# Shaping a minibinder against a phosphotyrosine phosphatase domain protein

The target is a phosphotyrosine protein phosphatase I domain-containing protein from Candidatus Pacearchaeota, and the sequence here may be one domain of it.

Target sequence: MKILLICKFNRFRSKIAESIFNKLNKNNKLKAKSAGIIMGRPISKEVLEASKEKGYVIKGKPQGISSDLLIWQDAIIIVADDVPTSLFKNNKKYGKKLIIWKIPDTDSNNKKELQKIIYQIEIKVKNLIKELK

Starting minibinder, 80 residues: QMSPAAKLEQPAFKALLELIRYSGGNPAYISQFLDAMAFLLEDVEDDDEDEDEDDEDAGTPEGRRRRYRRRLLRRLRRHQ

Structure prediction before any mutation:
């Protein structure tokens, strides 16, 4: 099962979701990639450090959504409250899945605020892995 | 009342505008975004008139994607 994690810019929410999934998932039949509606600028040092302190190493550069990624995936998970989810409703029409986690973004470089969001995503990813067993 | 296609185009067009502001109008990013949006909206009812009924691609997924891409670009030009 190929999972596409989407937020707005792919420089925080969907990147950390991918990193958490890759660290915690033990089922080699599950694969995850992440993208943004908009290809974000480079991931900030503060995001990288806040994530690493929680035990998650973010790898790769931000990427934008593409037709290749849309063809690749079996399930889309929106990891954002600021993405127009109506764009993705046809994913269900093709027998694929659409899941929405309304995770807020932050403008903050404050580690504590970043880690509060990371924790919300961590809970969602842990539950997802448990359900997909 | 807006058509189903027009309702989906508003979010895609708003995202296109944000992408242009964010990326400085990089053509490669615009092209990739348009292809993705055209893919997502491929089967949505299109209310544009088909101007060339002899176009062998007019009813195909590729033809619908090209029309949608052109429609977003025309809307972008009018917005400027």
């Amino acid at each position: 099962m190929k999972i596409l994690l989407i937020c707005k810019f792919n420089r925080f929410r969907s990147k950390i979701a991918e990193s958490i999934f890759n660290k915690l998932n033990k089922n080699n039949k599950l694969k995850a990639k992440s993208a943004g509606i908009i290809m974000g600028r480079p991931i900030s040092k503060e995001v990288l450090e806040a994530s690493k302190e929680k035990g998650y190493v973010i790898k790769g550069k931000p990427q934008g959504i593409s037709s290749d990624l849309l063809i690749w995936q079996d399930a889309i998970i929106i990891v954002a409250d600021d993405v127009p989810t109506s764009l993705f409703k046809n994913n269900k029409k093709y027998g694929k899945k659409l899941i929405i986690w309304k995770i807020p973004d932050t403008d903050s470089n404050n580690k504590k605020e970043l880690q509060k969001i990371i924790y919300q995503i961590e809970i969602k990813v842990k539950n997802l892995i448990k359900e997909l067993k | 009342q807006m058509s189903p296609a027009a309702k989906l185009e508003q979010p895609a067009f708003k995202a296109l505008l944000e992408l242009i502001r964010y990326s400085g109008g990089n053509p490669a990013y615009i092209s990739q975004f348009l292809d993705a949006m055209a893919f997502l909206l491929e089967d949505v009812e299109d209310d544009d008139e088909d101007e060339d009924e002899d176009d062998e691609d007019a009813g195909t997924p590729e033809g619908r994607r090209r029309r949608y891409r052109r429609r977003l670009l025309r809307r972008l030009r009018r917005h400027q």

The site includes the target's loop residues Lys8, Phe9, Ile37 to Arg41, Gly64 to Ser66 and Pro84, along with helical residues such as Leu70, Leu87, Phe88 and Lys93. The binder meets it mainly with its first two helices. All structures and binding changes come from a model's predictions for each variant, not from experiment.

## Mutant 1: P11I/A12K/Y22H/V44I

The binder's Pro11 rests on target Pro84 and Leu87, while its Tyr22 lies against target Phe9, Ile38, Gly40 and Arg41. Its Ala12 and Val44 only graze the surface. The mutant ranks far worse, so the starting design remains the current lead. The model finds no reliable placement, and no single change can be blamed.

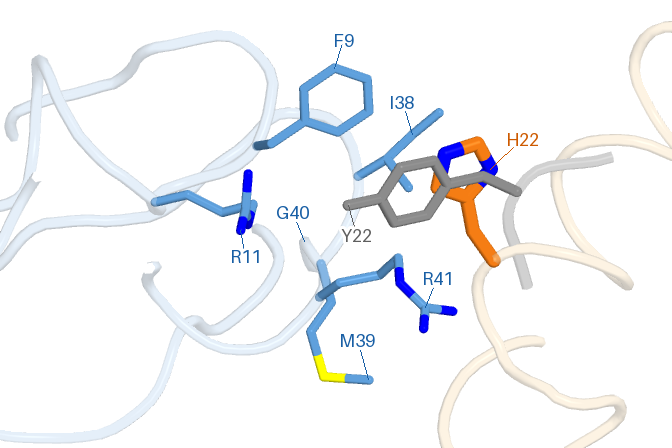
Y22H, with the old side chain in gray, the new one in orange, and target residues including Phe9, Ile38 and Arg41 in blue. The close-ups each come from a single predicted structure, whose polar contacts are dashed; the discussion ignores those that don't recur across predictions.

## Mutant 2: P11E

Only the binder's Pro11 changes, in helix 1 against target Pro84 and Leu87. The change is predicted to be helpful, and this mutant becomes the current lead. Glutamate touches the same residues, so contacts do not explain the gain. It may help by supplying the backbone NH that proline lacks while also tolerating exposure to water.

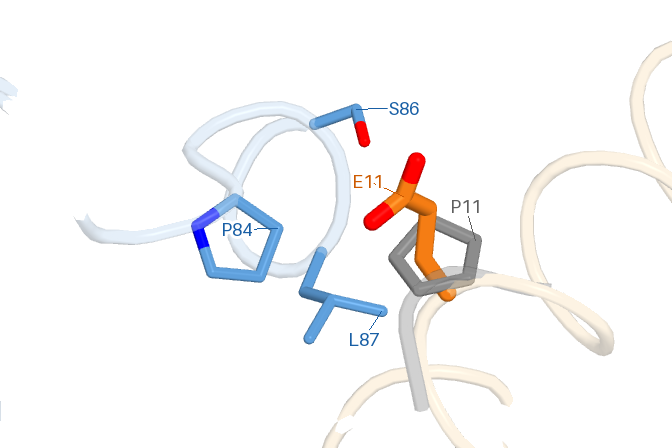
P11E beside target Pro84, Ser86 and Leu87.

## Mutant 3: E11I/F13L/A15P/D46E

The binder's Glu11 meets target Pro84 and Leu87, and its Ala15 brushes target Ile37 and Ile38. Its Phe13 and Asp46 make no lasting contact. The mutant comes out behind in the prediction. Isoleucine keeps glutamate's partners and proline meets target Ile37, but binder Tyr22 loses a backbone hydrogen bond to target Arg41. The proline may distort helix 1.

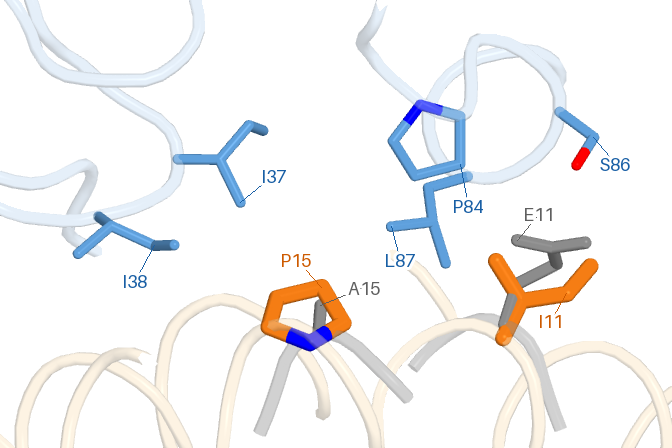
E11I and A15P near target Ile37, Ile38, Pro84 and Leu87.

## Mutant 4: Y22V

The binder's Tyr22 covers target Phe9, Ile38 and Gly40 and hydrogen-bonds with target Arg41. With valine there, the design is less likely to bind, by the model. The shorter side chain only skims target Met39 and Arg41. In this background, new packing by binder Leu8 and Glu18 apparently cannot replace what the ring provides.

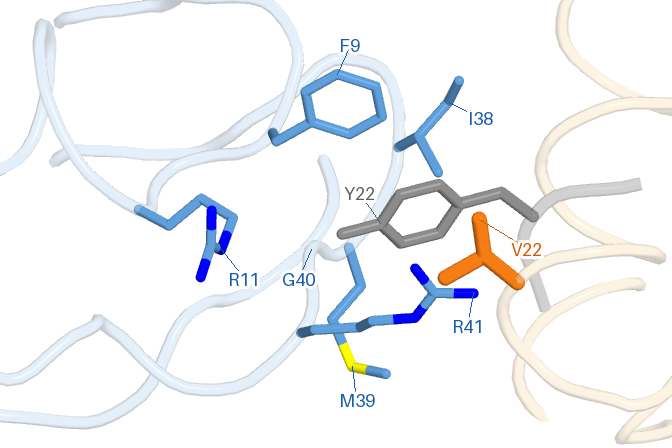
Y22V with target Phe9, Ile38, Met39 and Arg41.

## Mutant 5: E9M/L17K/I20V/Y22E

Of these helix 1 residues, only Tyr22 steadily engages the target, around its Phe9 and Arg41. The combination is predicted to be very harmful. The new Glu22 forms a salt bridge with target Arg41 but loses the ring's packing. A charge pair may be poor compensation, although the other changes could also contribute.

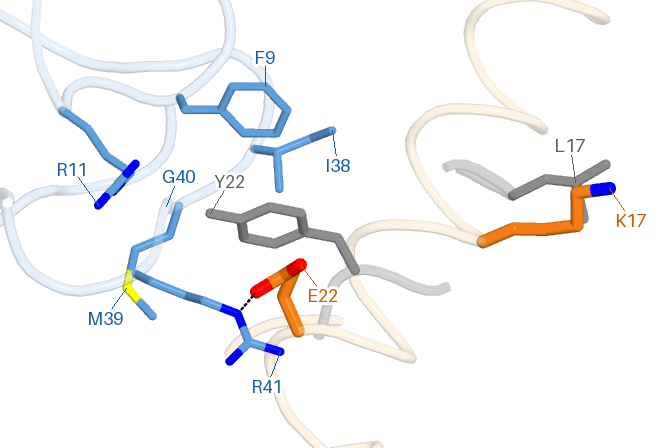
Y22E and L17K, shown with target Phe9, Ile38 and Arg41.

## Mutant 6: L8M/L19Y/F33S/M37S

Binder Leu8 sits on target Ser86, and binder Leu19 on target Ile38. In helix 2, Phe33 lightly touches target Ile37, and Met37 grazes target Ile65 and Leu87. This mutant falls far behind in the prediction, with no dependable pose. Tyrosine might crowd the interface, and the serines remove hydrophobic bulk that may support the fold.

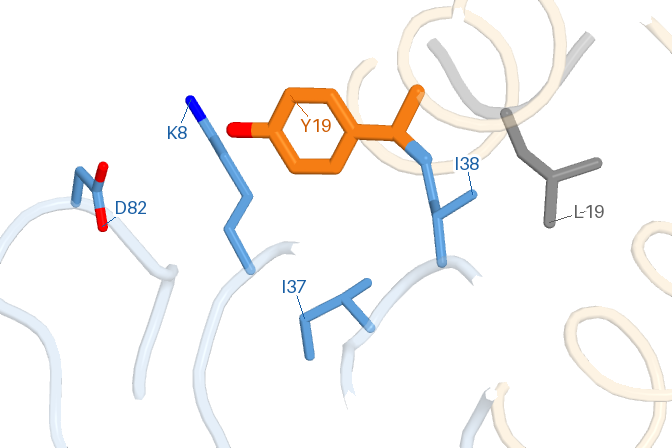
L19Y among target Lys8, Ile37, Ile38 and Asp82.

## Mutant 7: E11Q/A12R/E18Y/E42F

The binder's Glu18 forms a salt bridge with target Lys8, and its Glu11 lies on target Pro84 and Leu87. Its Ala12 and Glu42 make only glancing contact. By the model, the mutant is far less likely to bind, and its position is uncertain. Removing three acids and adding an arginine may suit this lysine- and arginine-bearing site poorly.

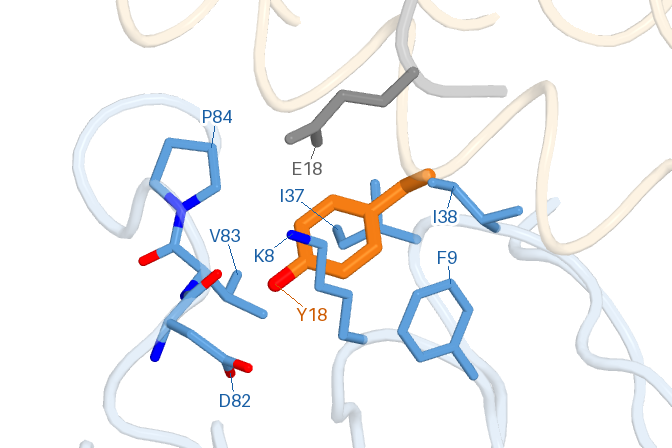
E18Y, with the mutant laid onto the earlier design's pose, near target Lys8, Phe9 and Ile38.

## Mutant 8: M2L/A5K/E11I/A15P

The binder's Met2 and Ala5 have no steady partners. Its Glu11 contacts target Pro84 and Leu87, and its Ala15 just reaches target Ile37 and Ile38. The result ranks far worse. The new Ile11 and Pro15 pack as in mutant 3, while binder Tyr22 loses target Gly40 and its hydrogen bonds with target Arg41. This again suggests helix distortion, though A15P is not tested alone.

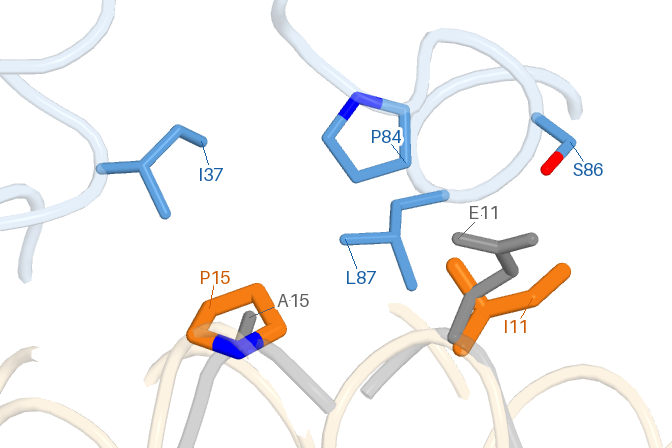
E11I and A15P beside target Ile37, Pro84, Ser86 and Leu87.

## Mutant 9: A15F/Y22V/I30V/Y68V

The binder's Ala15 scarcely meets target Ile37 and Ile38, whereas its Tyr22 spreads across target Phe9, Ile38, Gly40 and Arg41. Its Ile30 and Tyr68 lack steady contacts. The mutant comes out ahead in the prediction and becomes the current lead, carrying all four changes forward with P11E.

The new Phe15 packs against target Lys8, Ile37, Ile38 and Pro84, while Val22 retains only target Arg41. Binder Glu18 and Phe33 gain target Ile38, and binder Asp43 pairs with target Lys93. The binder's Glu11 loses its packing and its Glu18 the salt bridge. Since Y22V alone ranks worse, the likeliest reading is that phenylalanine fills a hydrophobic patch well enough to outweigh that loss, but its effect is not isolated.

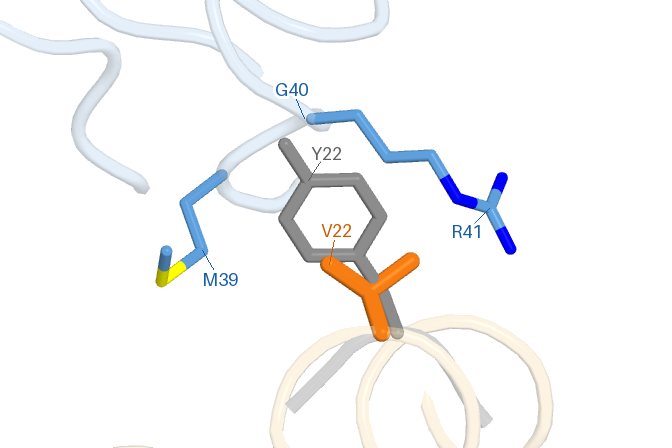
Y22V, with the old binder laid onto the new pose, beside target Met39, Gly40 and Arg41.

## Mutant 10: E51D

Glu51, in the binder's helix 3, has no stable contact with the target. Shortening it is predicted to be harmless but brings no gain, so the current lead stays. Aspartate keeps the charge and likewise finds no partner. Binder Val22 slips off target Arg41 at no evident cost.

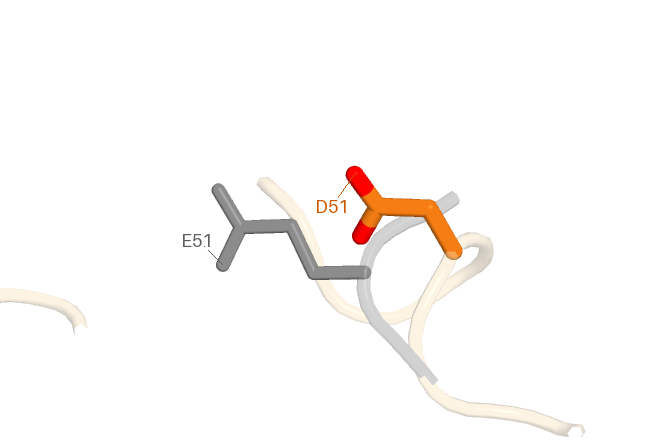
E51D, with no target residue close enough to draw.

## Mutant 11: L40Y

The binder's Leu40, in helix 2, nestles among target Leu70, Leu87 and Phe88, with a backbone hydrogen bond to target Asn90. Tyrosine here ranks far worse, and the model cannot place the binder with confidence. This hydrophobic pocket probably has no room for a larger, rigid ring with a polar tip.

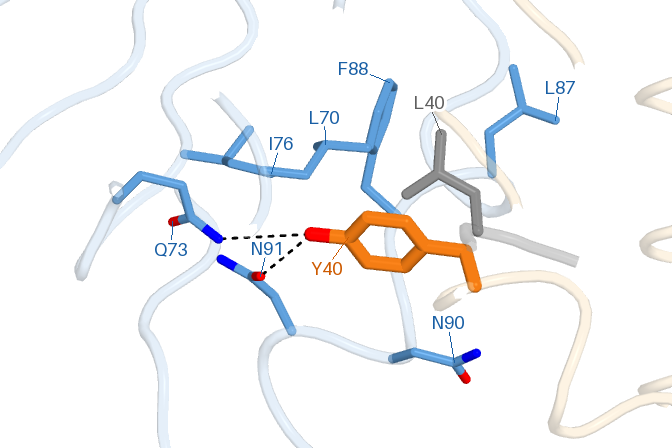
L40Y among target Leu70, Leu87, Phe88 and Asn90.

## Mutant 12: E11I/V22Y/Q32N/H79R

The binder's Gln32 hydrogen-bonds to the backbone of target Gly64 and Ile65. Its Glu11 grazes target Pro84, its Val22 touches target Arg41, and its His79 has no steady partner. Together the changes are predicted to be harmful. The new Ile11 and Tyr22 add packing, but Asn32 loses the hydrogen bonds. Asparagine, one methylene shorter, probably cannot reach, which may explain the decline.

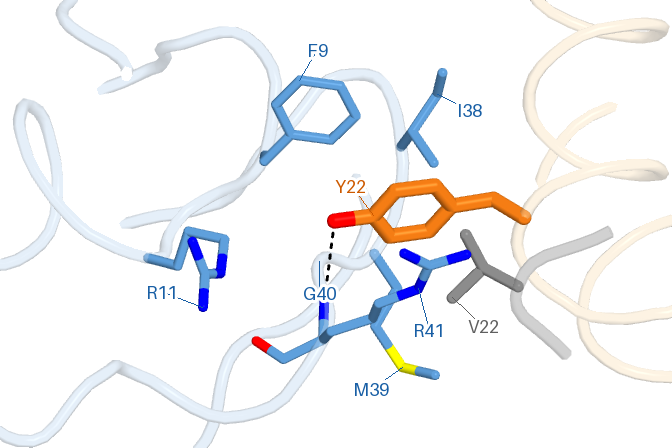
V22Y near target Phe9, Ile38, Gly40 and Arg41.

## Mutant 13: S23T

Ser23 in the binder's helix 1 makes no lasting contact. The mutant ranks about level with the current lead and is not kept. Threonine's extra methyl group comes with a new contact to target Met39, apparently too peripheral to matter.

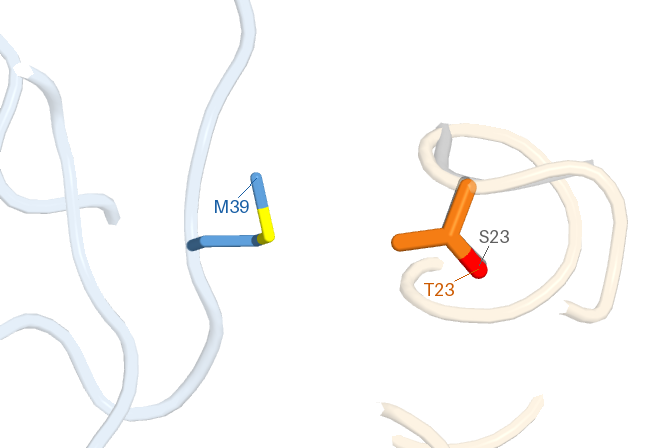
S23T beside target Met39.

## Mutant 14: S31N

The binder's Ser31 lies in helix 2 without engaging the target. By the model, binding is about as likely as before, and the current lead stands. Asparagine also finds no partner, as might be expected of a polar swap outside the interface.

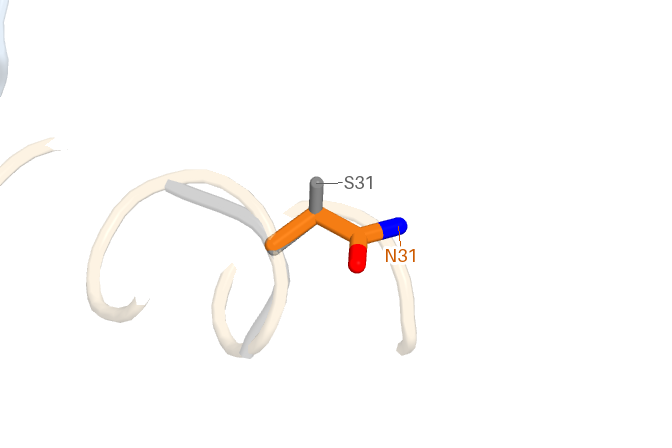
S31N, with no target residue near enough to show.

## Mutant 15: F15L/I20V/Y29A/E62A

The binder's Phe15 spans target Lys8, Ile37, Ile38 and Pro84, and its Tyr29 leans on target Met39. Its Ile20 and Glu62 have no steady contacts. The mutant comes out even in the prediction and is not adopted. Leucine retains target Ile37 and Pro84, binder Glu18 regains its salt bridge, and binder Ala29 hardly reaches the target. This suggests that leucine can serve at position 15 and that the ring at 29 is dispensable here.

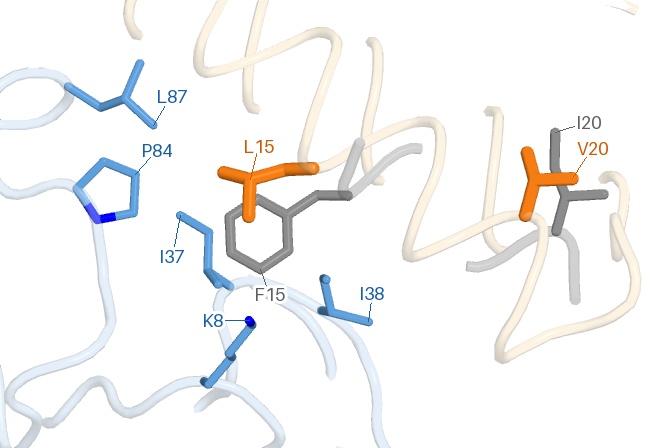
F15L and I20V with target Lys8, Ile37, Ile38 and Pro84.

## Mutant 16: A36L

The binder's Ala36, in helix 2, sits against target Ile65 and Ser66. Enlarging it is predicted to be harmful. Leucine reaches target Ile37 and Ile65, but the pose shifts: binder Phe15 and Glu18 lose target Ile38, and binder Val22 loses target Arg41. A small side chain probably lets the helix sit close.

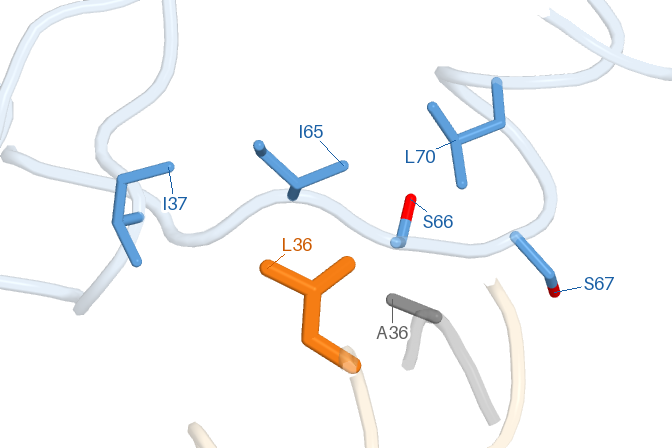
A36L among target Ile37, Ile65, Ser66 and Leu70.

## Mutant 17: F15Y/E18Q/M37E/D43K

Binder Phe15 and Glu18 both touch target Ile38, binder Met37 lies on target Ile65 and Leu87, and binder Asp43 engages target Asn90 and Lys93. The mutant is far less likely to bind, by the model, and yields no trustworthy pose. Plausible causes include a charge placed against hydrophobic residues at position 37 and repulsion between the new lysine and target Lys93.

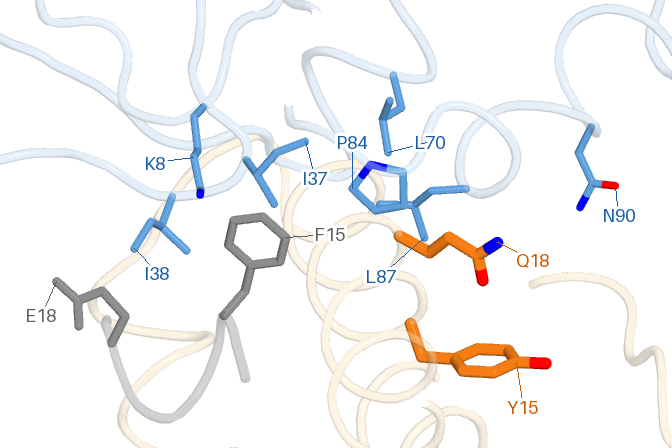
F15Y and E18Q, with the mutant laid onto the earlier design's pose, near target Lys8, Ile37, Ile38 and Pro84.

## Mutant 18: M2L/V22Y/V30I/D46E

Among these binder residues only Val22 has a steady partner, target Arg41. The mutant ranks worse. Tyrosine recovers its former packing and hydrogen bonds, yet binder Phe33 loses target Ile38, and binder Met37 loses target Ile65 and Leu87. Mutant 12 shows similar losses, so with Phe15 present, a ring at position 22 may loosen helix 2. Neither mutant isolates that change.

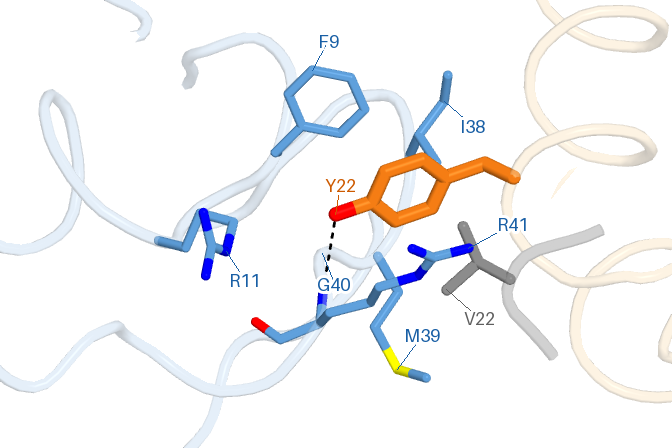
V22Y beside target Phe9, Ile38, Gly40 and Arg41.

## Mutant 19: Q10N

The binder's Gln10, in helix 1, has no persistent contact. The change is predicted to be neutral and is not carried forward. Asparagine also stays clear of the target, and the renewed contact of binder Glu11 with target Pro84 seems to add little.

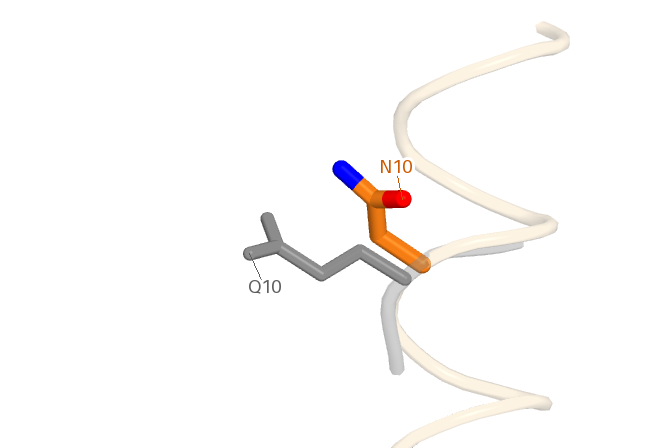
Q10N, with no target residue within drawing range.

## The final design: P11E/A15F/Y22V/I30V/Y68V

Mutant 9 is the best overall. It ranks far better than the start, and its predicted interface is confident.

Final sequence: QMSPAAKLEQEAFKFLLELIRVSGGNPAYVSQFLDAMAFLLEDVEDDDEDEDEDDEDAGTPEGRRRRVRRRLLRRLRRHQ

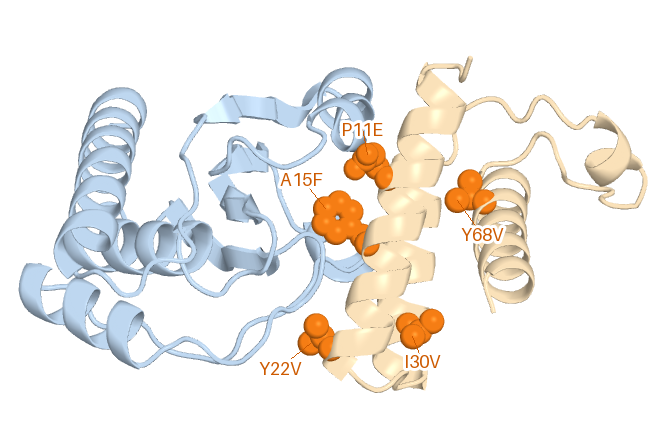
The whole final complex, with the target pale blue, the binder pale orange and side chains that differ from the start as orange spheres.

## What this target wants from a binder

On the binder's helix 2, the predictions favor leucine over tyrosine at position 40, facing target Leu70, Leu87 and Phe88, and a small residue at 36, against target Ile65 and Ser66. Single changes support both. Combined changes suggest keeping glutamine at 32 to reach the target backbone, a hydrophobic residue at 37, and an acid at loop position 43 opposite target Lys93.

On helix 1, they favor glutamate over proline at 11 and, less directly, phenylalanine or leucine at 15, against target Ile37 and Pro84. Position 22 appears to depend on context: tyrosine ranks above valine with alanine at 15, but the best design pairs valine with phenylalanine.

The predictions argue against added bulk at 36 or 40 and, more tentatively, against proline at 15 or stripping acids from the interface. Conservative swaps at binder positions 10, 23, 31 and 51 leave predicted binding about the same.